A tryptophan on a β-strand, surrounded by hydrophobic side chains and acidic groups, marks the site on the ribosomal silencing factor RsfS from Alphaproteobacteria that this antibody Fv faces.

Target sequence: MIPPSSTLADRVYAFLDENKALDIVKIDLEGKSAFADAMIVANGTSGRFVKNLADKLKEFFHKNGYTDIHIEGTTTCDWVLVDGHDVIVHLFRPEIRELYNLEKMWSADFKHVSEA

Starting Fv: VH: QVQLQESGPGLVQPSQSLSITCTVSGFSLLKYLVHWVRQSPGKGLEWLGVIFLFEIANYNAAFISRLSISKDNSKSQVFFKMNSLQTNDTAIYFCVRQSLDTTGLEYWGQGTLVTVSA VL: DVLMTQTPLSLPVSLGDQASISCRSSQTAPEIDGKSLLEWYLQKPGQSPKLLIYKASNRASGVPDRFSGSGSGTDFTLKISRVEAADLGVYYCFQIDYNQHTFGGGTKLEIK

Folding the sequences together gives this model.
């Protein structure tokens, strides 16, 4: 019997969507990283919202048995890294996406994962 | 500890290509952006480009026709290639990690001197 | 095609003096939360540049409060209230624009 698969990355994606993060993209890192399984990229509409997402996500990782979660970028909250080890999460202000033309990252090399 | 180290050829003849490898440690290229900057007596500091979390790069418009930046995330290496060098491309070339807290250029390599001479 | 003009090119001072360095951009700096994406760097002899100020007026970690940045739009100023020997070197402004990032030409802060 094959158990139902619900990867940590899938649970993180669902958590971000439930907490109203925008433009969520899940990227499989097989062959690109020896340590992480996936990267997830999402936007928050304000620095306060990004900070809140990061804090909630840290709590989410803790509830799933992951400790020593590193968060960086919270001084400005323009771009926040939440390093969940197996899953790397980048949270952006939309202005950062525009400033660095980051849409190329997901449209050229990786498919956006649609979520219902 | 965050470290970046550039390795380049030192001396290049005019019209030839320049290749520099930036080896990073203490961080993952999947978590941070790396920029290239050069410094010359005539122009001071010049921003050349940035490689994003994956394989996409943006370039200074003045260099886009002859500059290519790429990386190998699994090897922690960023590659800089510039074609058609001239003597005014003589400079110290740096790779630089961007800070997430400030978006500023906070972690610099020591730089590698490239001299373009006939 | 952003041009960044710094003045003066050289600024001789005595230790303890106030110093003021100007940076003017040919294009309005982009803003996040009303703050211009304009940075100041100090490069001391034999060292890599060090970030002093980001978003026009925010001091980077570890930067003393005698450094202050101000300005918006196209005109920016860095002030040092009491120059110390450790402050000597070349100061650069740096503007973050869409698809283009630009350093100013530099201002050398040196002893009279």
């Amino acid at each position: 019997m094959i158990p139902p698969s619900s990867t940590l990355a899938d649970r993180v994606y669902a958590f971000l969507d439930e907490n109203k993060a925008l433009d969520i993209v899940k990227i499989d890192l097989e062959g690109k990283s020896a340590f992480a399984d996936a990267m997830i990229v999402a936007n928050g509409t304000s620095g306060r919202f990004v900070k809140n997402l990061a804090d909630k996500l840290k709590e989410f990782f803790h509830k799933n048995g992951y400790t020593d979660i590193h968060i960086e970028g919270t001084t400005t909250c323009d771009w926040v890294l939440v390093d969940g080890h197996d899953v790397i999460v980048h949270l952006f202000r939309p202005e950062i996406r525009e400033l660095y033309n980051l849409e190329k990252m997901w449209s050229a090399d990786f498919k956006h994962v649609s979520e219902a | 500890q965050v470290q970046l180290q550039e390795s380049g050829p030192g001396l290049v003849q005019p019209s030839q290509s320049l290749s520099i490898t930036c080896t990073v440690s203490g961080f993952s290229l999947l978590k941070y952006l790396v920029h290239w900057v050069r410094q010359s007596p005539g122009k001071g500091l010049e921003w050349l480009g940035v490689i994003f979390l994956f394989e996409i790069a943006n370039y200074n418009a003045a260099f886009i026709s002859r500059l290519s930046i790429s990386k190998d995330n699994s090897k922690s290496q960023v590659f800089f290639k510039m074609n058609s060098l001239q003597t005014n491309d003589t400079a110290i070339y740096f790779c630089v990690r961007q800070s997430l807290d400030t978006t500023g250029l906070e972690y610099w390599g020591q730089g590698t001197l490239v001299t373009v001479s006939a | 095609d952003v041009l960044m003009t710094q003045t003066p090119l050289s600024l001789p001072v005595s230790l303890g003096d106030q110093a003021s360095i100007s940076c003017r951009s040919s294009q309005t700096a982009p803003e996040i939360d009303g703050k211009s994406l304009l940075e100041w760097y100090l490069q001391k002899p034999g060292q890599s540049p060090k970030l002093l100020i980001y978003k026009a007026s925010n001091r980077a970690s570890g930067v003393p409060d005698r450094f202050s940045g101000s300005g918006s739009g196209t005109d920016f100023t860095l002030k040092i209230s009491r120059v110390e020997a450790a402050d000597l070197g070349v100061y650069y402004c740096f503007q973050i624009d869409y698809n283009q990032h630009t350093f100013g030409g530099g201002t050398k802060l040196e002893i009279k």

Every structure and binding outcome here comes from a computational prediction, and none is measured. Binder residues carry H: for the heavy chain or L: for the light chain, target residues have no prefix, and numbering is sequential along each chain. Each step is compared with the parent sequence, the best design so far.

Step 1 tries H:F54→L with H:T103→D; predicted binding drops sharply. In CDR-H2, H:F54 lies against I27, L29, M39 and F110, whereas leucine keeps only I27. In CDR-H3, a threonine that grazes Y100 becomes a carboxylate near the acidic D78. Lost packing and charge repulsion may both contribute, and neither mutation is kept.

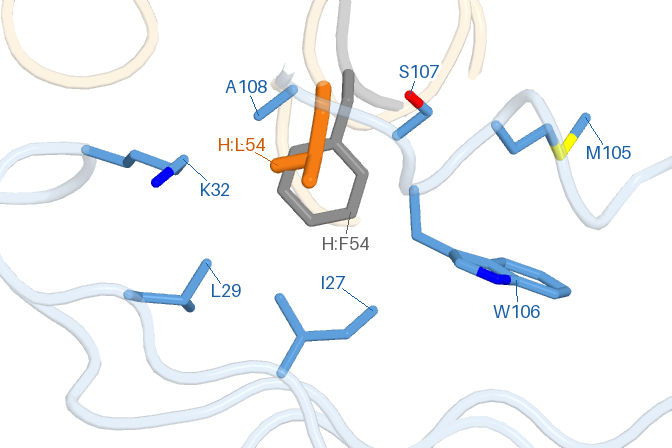
H:F54→L near I27, L29 and M105, with the old side chain gray, the new one orange and target residues blue. Dashes in these pictures mark polar contacts in a single prediction; the text goes by what most predictions agree on, which may be fewer bonds.

In step 2, the L:I96→V and L:Y98→W variant is predicted to be a weaker binder than the parent sequence. Both CDR-L3 positions keep their partners, L99 for the first and E98 and L99 for the second, so the contacts do not explain the loss. The pair is discarded.

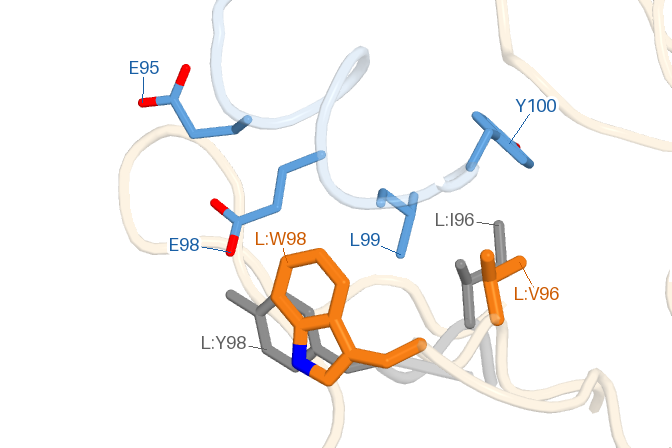
L:I96→V and L:Y98→W beside E98 and L99.

Following H:N58→Q and H:T103→L in step 3, computed affinity increases. In CDR-H2, H:N58 only brushes Y100 and K104, and glutamine finds no lasting partner. H:L103, however, settles against W79 and I96, a hydrophobic surface that plausibly suits leucine better than threonine, though the paired change cannot establish this. Both mutations enter the parent sequence.

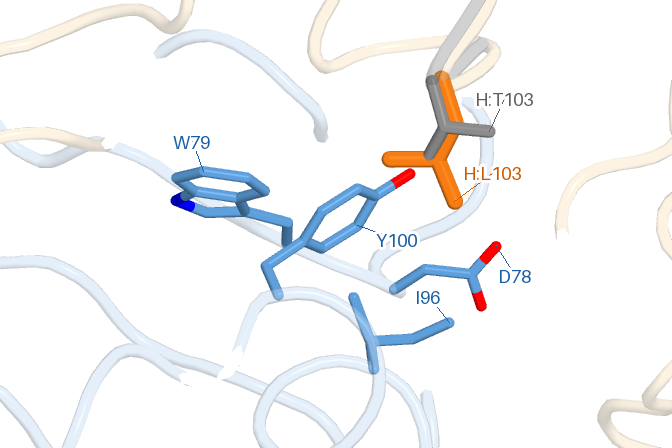
H:T103→L among D78, W79, I96 and Y100.

Step 4 models H:L100→R, which appears to impair binding. This CDR-H3 leucine rests on E72, W79 and L81. Arginine keeps those neighbors and adds G73, but forms no salt bridge with E72. An unpaired charge against a largely nonpolar patch may be the cost, and leucine stays.

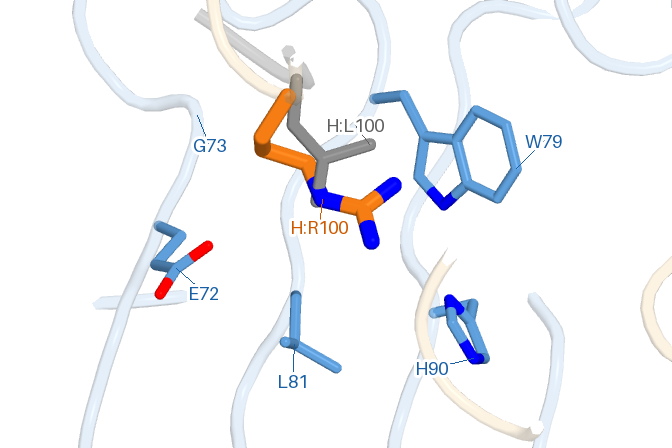
H:L100→R with E72, G73, W79 and L81.

Carrying H:L103→E and L:K55→Y in step 5, the Fv is expected to bind far more weakly. The variant cannot be placed reliably on the target, so its contacts are unknown. The mutations remove the leucine covering W79 and I96 and the CDR-L2 lysine that forms a salt bridge with D78. Either loss could matter, and both mutations are rejected.

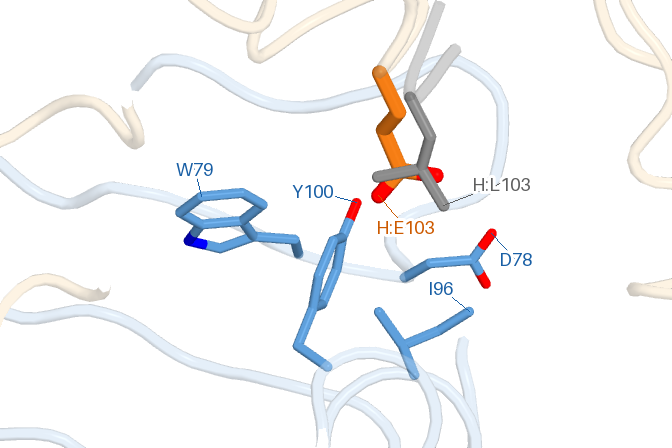
H:L103→E shown with D78, W79 and I96.

Step 6 tries H:I56→Q; binding rises, according to the model. The CDR-H2 isoleucine leans on K104 and M105, while glutamine merely skims M105. An unfavorable approach of H:E55 to D109 disappears, as does the packing of H:L100 on E72 and H:L103 on W79. Eased repulsion might help, but the contacts offer no clear explanation. H:Q56 is carried forward.

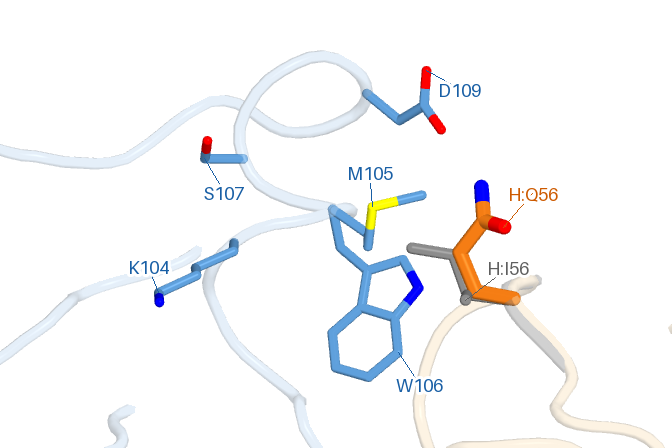
H:I56→Q near K104, M105 and D109.

The H:L33→I and H:F54→G variant of step 7 is about equal to the parent sequence in predicted binding. Isoleucine preserves the CDR-H1 contacts with W79 and Y100. Glycine gives up the ring's packing against I27, M39, W106 and F110, while H:L100 and H:L103 regain E72 and W79, respectively. The ring may be dispensable, or its loss may be offset. Neither mutation is adopted.

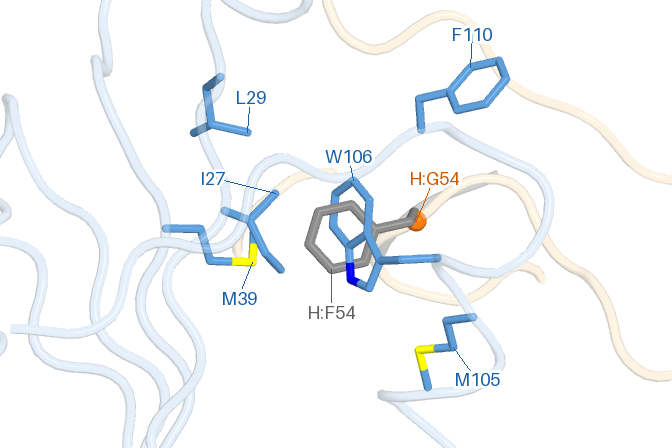
H:F54→G with I27, M39, W106 and F110.

After L:Y98→R in step 8, modeled affinity is maintained. Arginine keeps the tyrosine's contact with L99 but loses that with E98, forming no salt bridge to it. An aromatic ring seems unnecessary here, and the parent sequence stands.

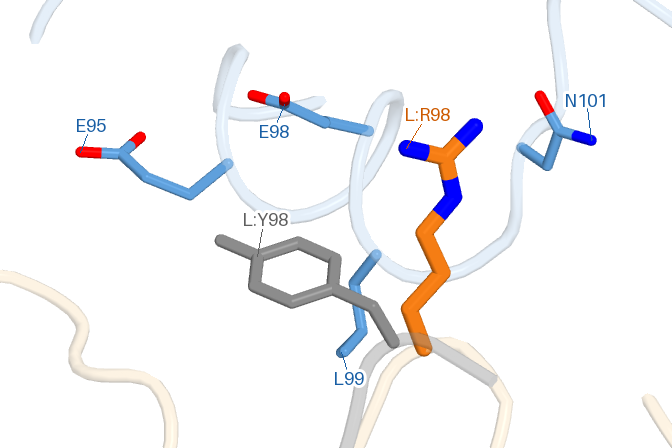
L:Y98→R beside E95, E98 and L99.

Step 9 models H:L33→P with H:F52→L, which appears to leave binding unaffected. Proline holds W79 but lets go of Y100, while the CDR-H2 leucine meets Y100 as phenylalanine does. H:Q58 gains packing and a backbone hydrogen bond at Y100, perhaps balancing contacts lost by H:Q98 and H:D101. The pair is set aside.

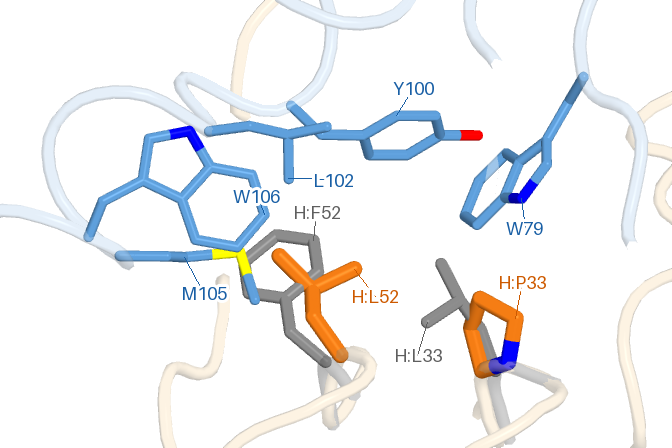
H:L33→P and H:F52→L around W79, Y100 and L102.

With H:L33→D and L:Y54→L in step 10, the Fv is predicted to be a much weaker binder. Aspartate loses Y100 and sets a charge against W79, where shedding water is probably costly. The light-chain framework leucine also scarcely reaches T76, on which the tyrosine rests. The two effects cannot be separated, and both mutations are dropped.

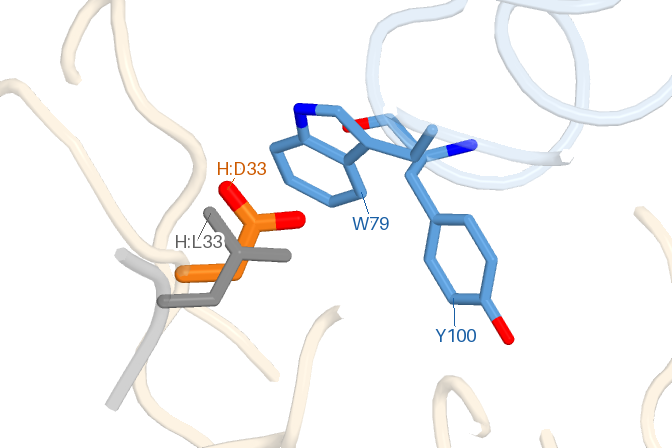
H:L33→D next to W79 and Y100.

Step 11 tries H:F52→N with L:Y98→K; computed binding rises. Where phenylalanine simply lies against Y100, asparagine hydrogen-bonds to the backbone of Y100 and N101 and touches L102. Lysine retains L99 and turns the tyrosine's packing against E98 into a salt bridge. Nearby, H:F54 trades F110 for V41, L102 and K104. Either new polar pairing could account for the gain, and both mutations join the parent sequence.

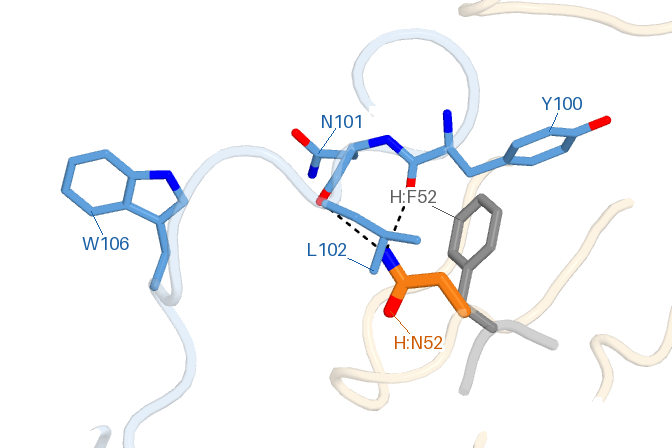
H:F52→N with Y100, N101 and L102.

The L:K55→R variant in step 12 is modeled as binding about as well as the parent sequence. Arginine preserves the salt bridge to D78 and adds contact with T76, suggesting that either positive side chain serves. Lysine remains.

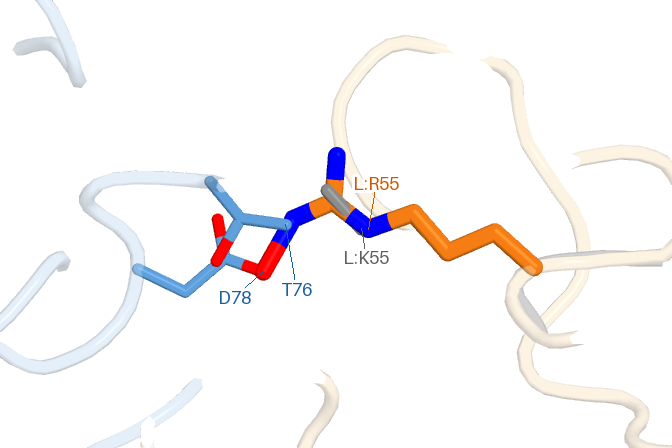
L:K55→R beside T76 and D78.

Following H:Y32→R and H:L53→K in step 13, predicted affinity decreases steeply. In CDR-H1, arginine exchanges packing on L81 for a salt bridge with E72. In CDR-H2, H:L53 nestles among M39, W79, H90 and L102, whereas lysine keeps only M39 and H90. The new ion pair apparently cannot repay the lost hydrophobic contact, though neither mutation is tested alone. Both are discarded.

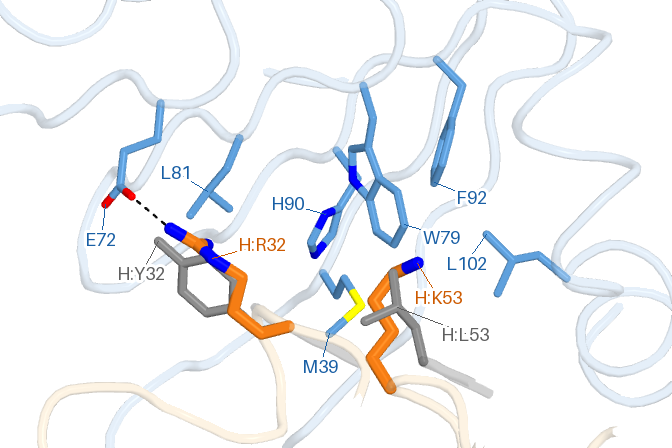
H:Y32→R and H:L53→K among M39, E72, W79, L81 and H90.

Step 14 models H:F54→I with H:E55→Y, and binding appears essentially unchanged. Isoleucine keeps L102 and M105 and picks up F110, but loses I27, V41 and K104. Next door, tyrosine removes the like-charge encounter with D109, retains F110 and reaches V113. Hydrogen bonds to N101 also vanish, so gains and losses may cancel. The parent sequence is retained.

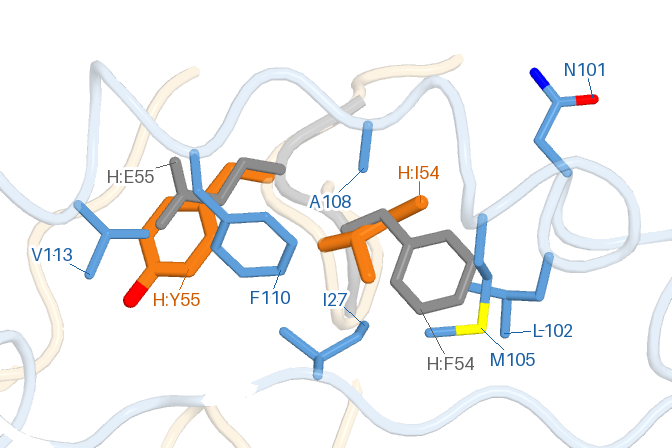
H:F54→I and H:E55→Y with L102, M105, F110 and V113.

Carrying H:F54→M and L:D33→S in step 15, the Fv is expected to bind much like the parent sequence. Methionine keeps I27 and M105 and adds W106, giving up the ring's other partners. In CDR-L1, serine replaces the salt bridge to R93 with a hydrogen bond. Each partly preserves the earlier chemistry, which may explain the tolerance, but neither is kept.

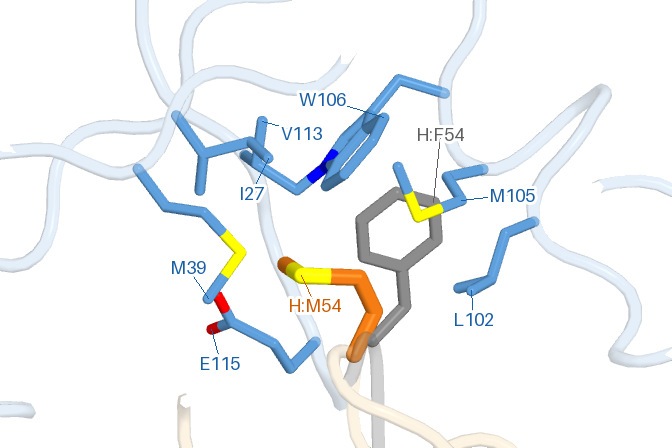
H:F54→M near I27, M105 and W106.

Step 16 tries H:F54→M with L:I96→V; binding holds steady in the prediction. Methionine again keeps I27 and M105, this time adding F110, and valine touches L99 as isoleucine does. This hints that tryptophan causes the loss in step 2, although the surrounding sequence differs. The parent sequence does not change.

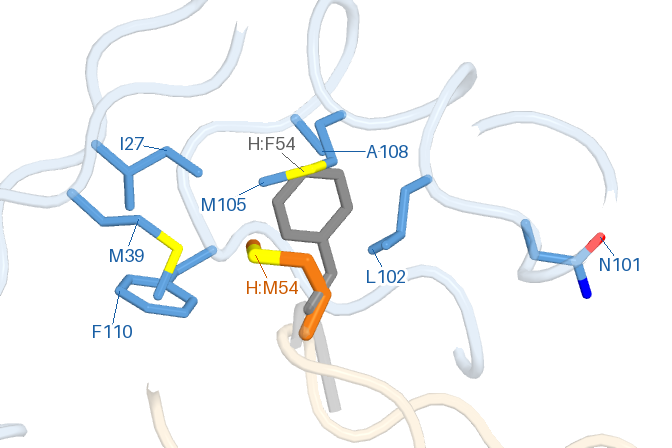
H:F54→M near I27, M105 and F110.

The best design overall comes from step 11 and combines H:F52→N, H:I56→Q, H:N58→Q, H:T103→L and L:Y98→K. It is predicted to bind far better than the starting Fv, with a confidently modeled interface.

Final Fv: VH: QVQLQESGPGLVQPSQSLSITCTVSGFSLLKYLVHWVRQSPGKGLEWLGVINLFEQAQYNAAFISRLSISKDNSKSQVFFKMNSLQTNDTAIYFCVRQSLDTLGLEYWGQGTLVTVSA VL: DVLMTQTPLSLPVSLGDQASISCRSSQTAPEIDGKSLLEWYLQKPGQSPKLLIYKASNRASGVPDRFSGSGSGTDFTLKISRVEAADLGVYYCFQIDKNQHTFGGGTKLEIK

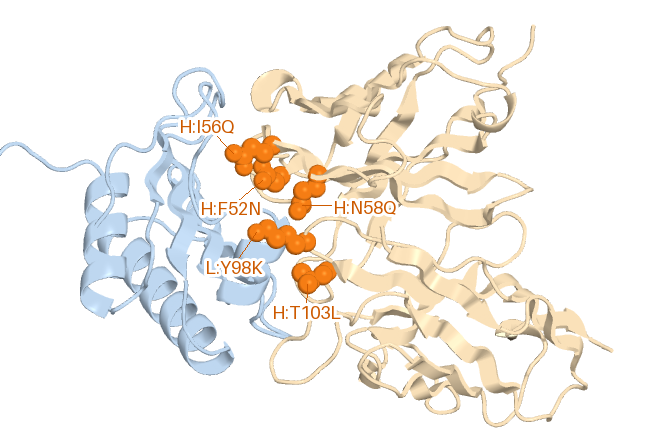
The whole final complex, with the target pale blue, the binder pale orange and side chains that differ from the start as orange spheres.

The predictions favor a hydrophobic center: H:L33, H:L53 and H:L100 around W79, with H:L103 against I96. Around it they favor matched polar groups, with H:N52, H:Q56 and H:Q58 hydrogen-bonding along L99 to N101, and L:K55 and L:K98 pairing with D78 and E98. H:K31 pairs with D83 and H:D101 hydrogen-bonds to the T74 to T76 loop, though neither is varied. Position H:54 appears permissive, accepting glycine, isoleucine or methionine in the combinations tried.

What the predictions disfavor is charge in the center. Every variant with a charged residue at H:33, H:53, H:100 or H:103 fares worse, although only H:L100→R isolates the effect. On this evidence, the side chains around W79 are best kept nonpolar, with charges placed where an opposite charge on the target can meet them.